Designing a nanobody against a Cytophagales ATPase

The surface this nanobody covers is a mostly helical patch where nonpolar side chains lie among charged ones. It belongs to an ATPase from Cytophagales, and the sequence may be just one domain of that protein. All structures and binding effects here are computed, and none is measured.

Target: MENTYPTIVAAVTGIISKNKGVKRSAILVKDNLKELGLDQLDVVDLILAVEKKYHITIPDEVPVETVTDLARFVYTHAAA

Starting nanobody: EVQLVESGGGLVQAGGSLRLSCVASGIIVREQRMAWYRQPPGNERDWVATIVGDEIVYADSVKGRFTVSRDNAKNTLYLQMNSLEPEDTATYYCWDFFNKIWGQGTLVTVSS

Numbering is sequential along each chain and follows no antibody scheme. The binder's CDR2 loop lies over target P6, V9, R24, S25 and L28, and its CDR3 reaches Y5, D31 and R72. Binder R33, in CDR1, also meets D31, while framework W47 rests on target V29. Each round mutates the best design so far.

Round 1 makes V52F and E55D in CDR2. V52 touches target P6, V9 and L28, while E55 touches L28 and forms a salt bridge with R24. Predicted affinity falls. No reliable bound arrangement emerges, so explanations are tentative: the ring may crowd its site, or the shorter aspartate may struggle to reach R24.

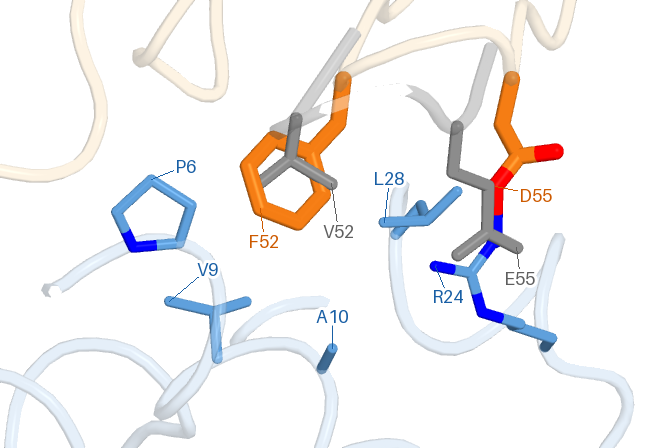
V52F and E55D near target P6, V9, R24 and L28, with old side chains gray, new ones orange and target residues blue. Dashes in these pictures mark polar contacts in a single prediction; the text follows the consensus of the predictions, so the two can differ.

Round 2 combines R33N with T50S in CDR2. R33 hydrogen-bonds to the target backbone at I27 and L28, lies against L28 and pairs with D31; T50 only grazes L28. Predicted binding is reduced, and the binder's placement is uncertain. Asparagine, short and neutral, probably cannot replace arginine's interactions.

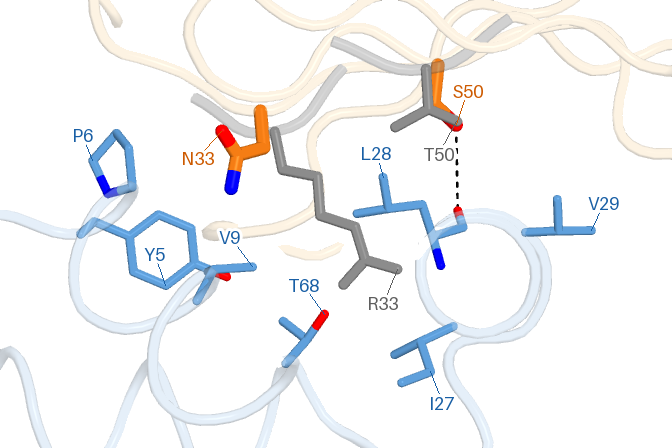
R33N and T50S near target I27, L28 and V29.

Round 3 tries V52L, lengthening the side chain that meets target P6, V9 and L28. Predicted binding is essentially unchanged, so the starting design stays. Leucine keeps P6 and V9 but loses L28, as do binder V57 and, for packing, R33. R33 gains target V9 and a hydrogen bond to T68, perhaps offsetting those losses.

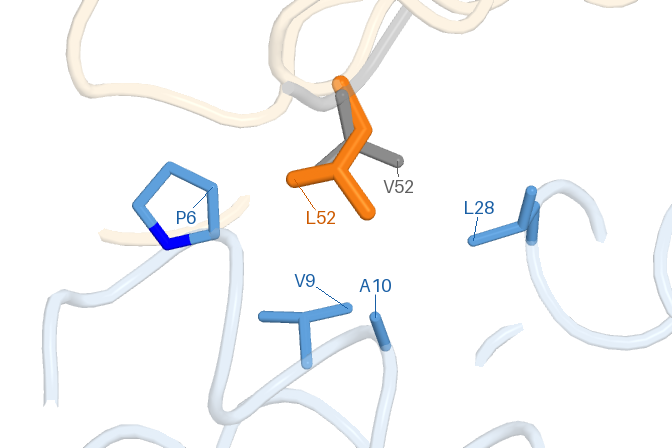
V52L among target P6, V9, A10 and L28.

Round 4 makes R33K, at the partner of target D31, and T50W, at the edge of target L28. This is a poorer predicted binder, with no dependable model of its contacts. Lysine keeps the charge but lacks arginine's broad hydrogen-bonding group, and tryptophan may be too bulky. Either could be responsible.

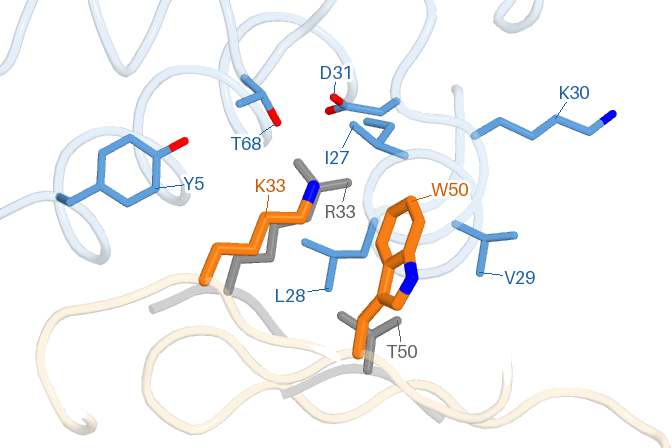
R33K and T50W near target I27, L28, V29 and D31.

Round 5 pairs R33L with F98H. R33 holds target D31 and nearby backbone; F98, in CDR3, lies against target Y5 and R72 and hydrogen-bonds to R72 through its backbone. Predicted affinity falls sharply. The complex is poorly defined, but losing a salt bridge and making a nonpolar contact more polar are both plausible costs.

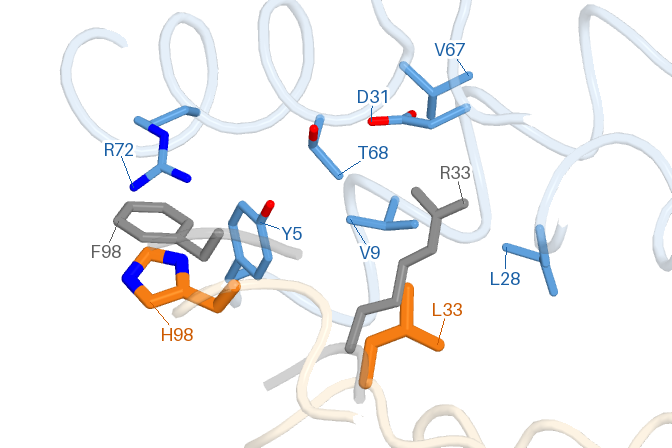
R33L and F98H near target Y5, D31 and R72.

Round 6 places V52Y where valine meets target P6, V9 and L28. The predicted loss is large, and the binder finds no clear placement. Since this mutation comes alone, it suggests that a bulky ring with a polar tip fits this nonpolar site badly.

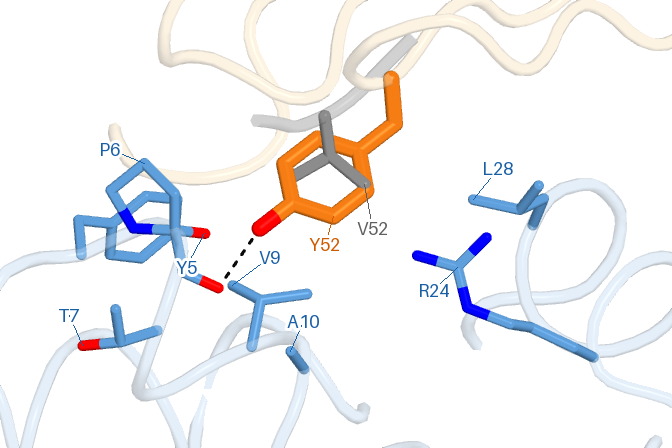
V52Y among target P6, V9, A10 and L28.

Round 7 makes G53L and V57I in CDR2. G53 scarcely reaches target P6, and V57 rests on S25 and L28. The pair is predicted to boost binding and is carried forward. L53 covers target P6 and T7, while I57 keeps valine's partners. Binder R33 gains target V9 and a hydrogen bond to T68, giving up its I27 bond and L28 packing, and binder V52 loses V9. The surface newly buried by leucine may explain the gain, though neither mutation is tested alone.

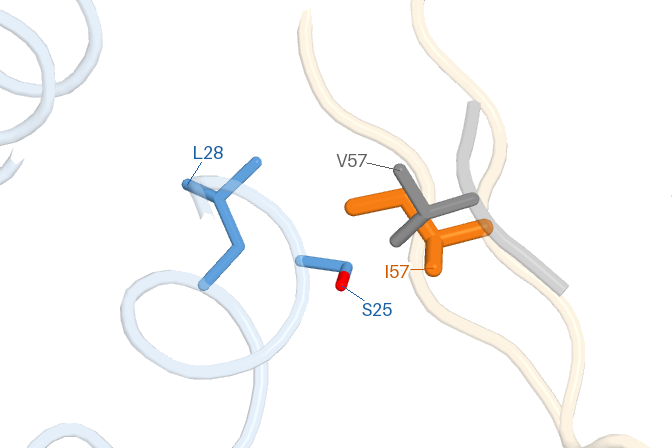
V57I beside target S25 and L28.

Round 8 introduces L53Y and E55S. L53 covers target P6 and T7, and E55 pairs with target R24. Predicted binding is greatly reduced, leaving the contacts uncertain. Serine cannot form the salt bridge, and tyrosine may sit less easily against the helix than leucine.

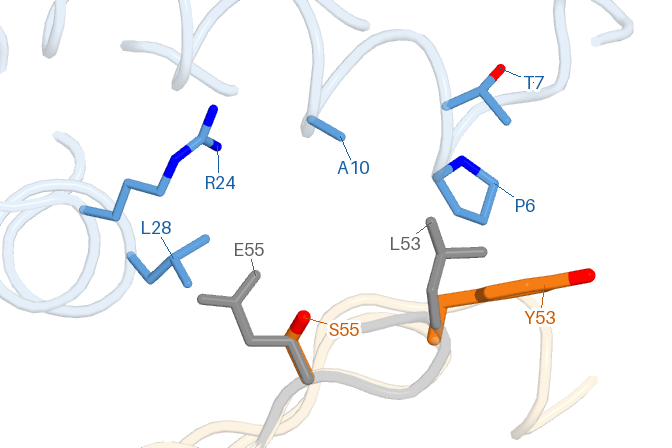
L53Y and E55S near target P6, T7 and R24.

Round 9 tests F97I in CDR3, where the ring leans on target D31. This is a much poorer predicted binder. No trustworthy complex shows why, but the flat ring may supply a shape, or support for its own loop, that branched isoleucine cannot.

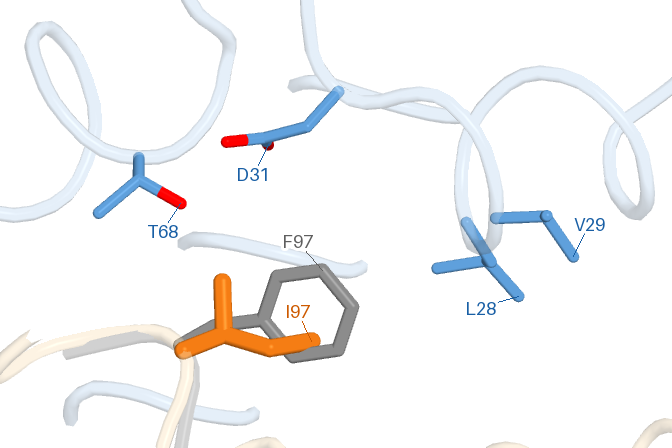
F97I near target V29, D31 and T68.

Round 10 combines the reversion I57V with F98L. I57 touches target S25 and L28, and F98 now touches Y5, R72 and Y75. Predicted affinity rises, and both mutations are kept. V57 holds the same partners, while L98 releases Y75 but retains Y5, R72 and the backbone hydrogen bond. Binder T50 now meets target L28, and V52 regains V9. The smaller side chains may let CDR2 settle closer.

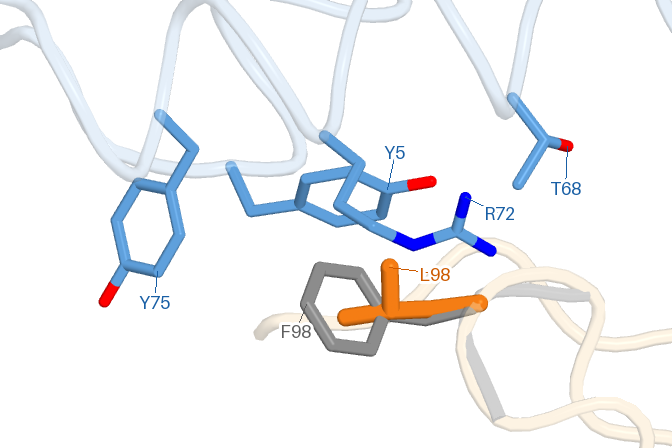
F98L beside target Y5, R72 and Y75.

Round 11 makes T50F and E55Q. Both old residues touch target L28, and E55 also pairs with R24. The mutations are predicted to diminish binding severely, and no convincing complex results. Phenylalanine may overfill the space beside L28, while glutamine keeps glutamate's length but gives up its charge.

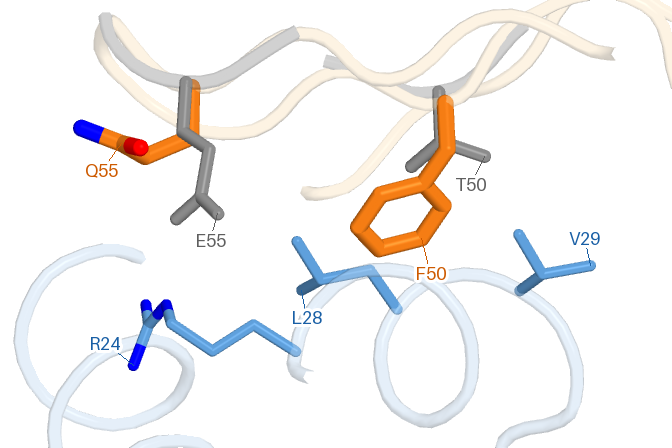
T50F and E55Q, laid onto the earlier design's pose, near target R24, L28 and V29.

Round 12 tries L53E at the contact with target P6 and T7. Predicted affinity falls steeply. The new geometry is uncertain, but a carboxylate is costly to remove from water and probably gains little against proline's nonpolar ring.

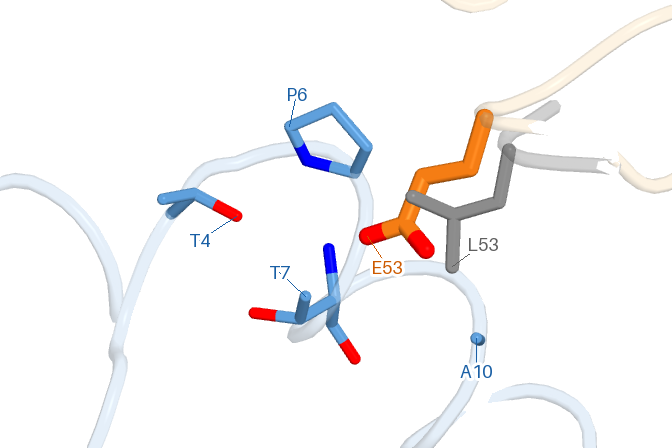
L53E near target P6, T7 and A10.

Round 13 returns to V52L, with valine again touching target P6, V9 and L28. The predicted gain is large, and this becomes the best design so far. Leucine keeps those partners and adds A10, while binder R33 recovers its hydrogen bond to the backbone of target I27. The same mutation is neutral in round 3, before G53L and F98L are present. Those changes may position the binder so that the longer side chain fits, which shows why a neutral mutation can deserve another test.

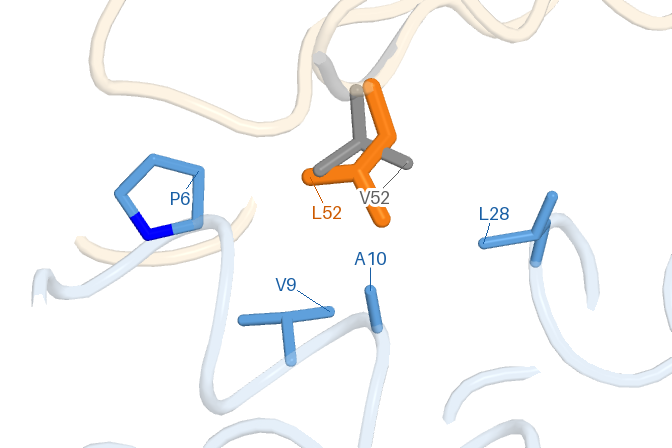
V52L among target P6, V9, A10 and L28.

Round 14 makes R33I and T50V. R33 now touches target V9, pairs with D31 and hydrogen-bonds to I27, L28 and T68; T50 touches L28. Predicted binding is much reduced. V50 keeps L28, but I33 makes only packing contacts, with target Y5, P6 and V9. Binder F97 shifts from D31 to T68, and E55 leaves L28. Losing arginine's polar network probably outweighs a new salt bridge between binder K100 and target D69.

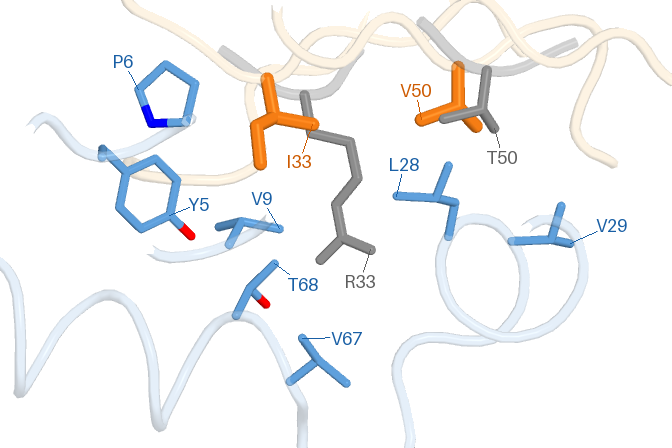
R33I and T50V near target Y5, P6, V9 and L28.

Round 15 pairs L53I, over target P6 and T7, with V57A, over S25 and L28. The result is a predicted loss. I53 keeps leucine's partners, but A57 reaches only S25, and binder R33 loses its hydrogen bond to the L28 backbone. Poorer coverage of target L28 is a likely cause, although isoleucine may contribute.

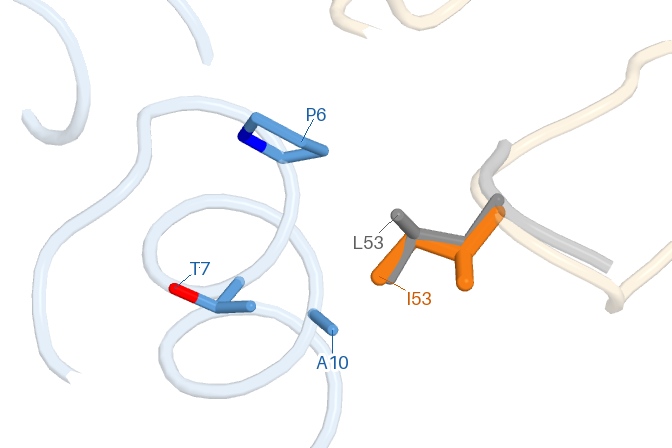
L53I beside target P6, T7 and A10.

Round 16 makes L52I and L98I. L52 touches target P6, V9, A10 and L28, and L98 touches Y5 and R72. Predicted affinity falls a long way. I52 loses A10 and binder R33 loses its bond to target I27, whereas I98 keeps its contacts and adds T68. Branching nearer the backbone may shorten the reach at position 52, but the two effects cannot be separated.

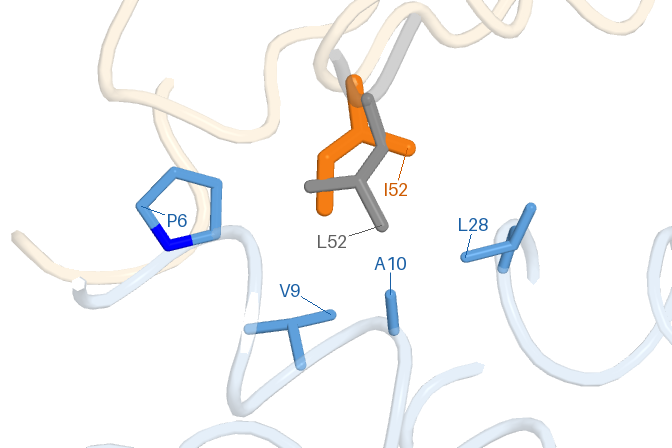
L52I among target P6, V9, A10 and L28.

Round 17 combines R33Y with the reversion L98F. R33 ties together target D31, T68 and the backbone of I27 and L28, while L98 meets Y5 and R72. This is a far poorer predicted binder. Y33 lies against target Y5, V9 and T68 without arginine's polar bonds, and F98 regains Y75. Binder T50 and F97 lose their contacts, although K100 again pairs with target D69. The missing arginine network is probably a major cost.

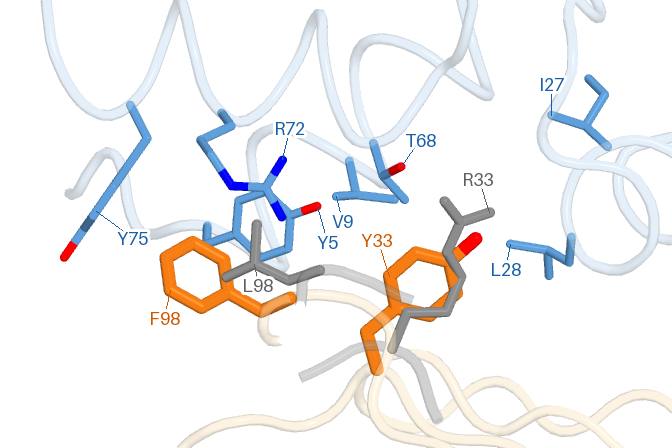
R33Y and L98F near target Y5, V9, T68, R72 and Y75.

The best design overall comes from round 13 and carries V52L, G53L and F98L. It is a far better predicted binder than the starting nanobody, with moderate confidence in its modelled interface.

Final nanobody: EVQLVESGGGLVQAGGSLRLSCVASGIIVREQRMAWYRQPPGNERDWVATILLDEIVYADSVKGRFTVSRDNAKNTLYLQMNSLEPEDTATYYCWDFLNKIWGQGTLVTVSS

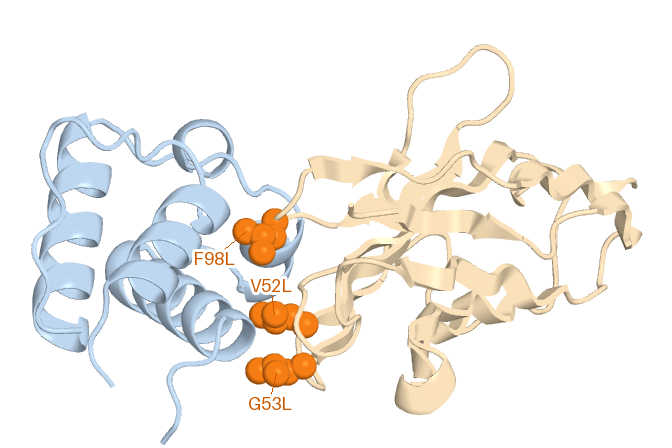
The final complex, with the target pale blue, the binder pale orange and side chains that differ from the start as orange spheres.

Against this target, the predictions favor nonpolar packing around a polar anchor. The anchor is binder R33, which pairs with target D31 and hydrogen-bonds to T68 and the backbone of I27 and L28. Binder E55 adds a salt bridge to target R24. Every replacement of either accompanies a predicted loss, though always alongside another mutation. Leucines are favored in combination at binder position 52, against target P6, V9, A10 and L28, at 53, against P6 and T7, and at 98, against Y5 and R72. Binder T50 and V57 flank target L28, while the rings of W47 and F97 cover V29 and D31.

The predictions argue against tyrosine at binder position 52, glutamate at 53 and isoleucine at 97, each tested alone. Paired mutations also caution against aromatic rings at 50, 52 and 53, alanine at 57, and treating isoleucine as interchangeable with leucine.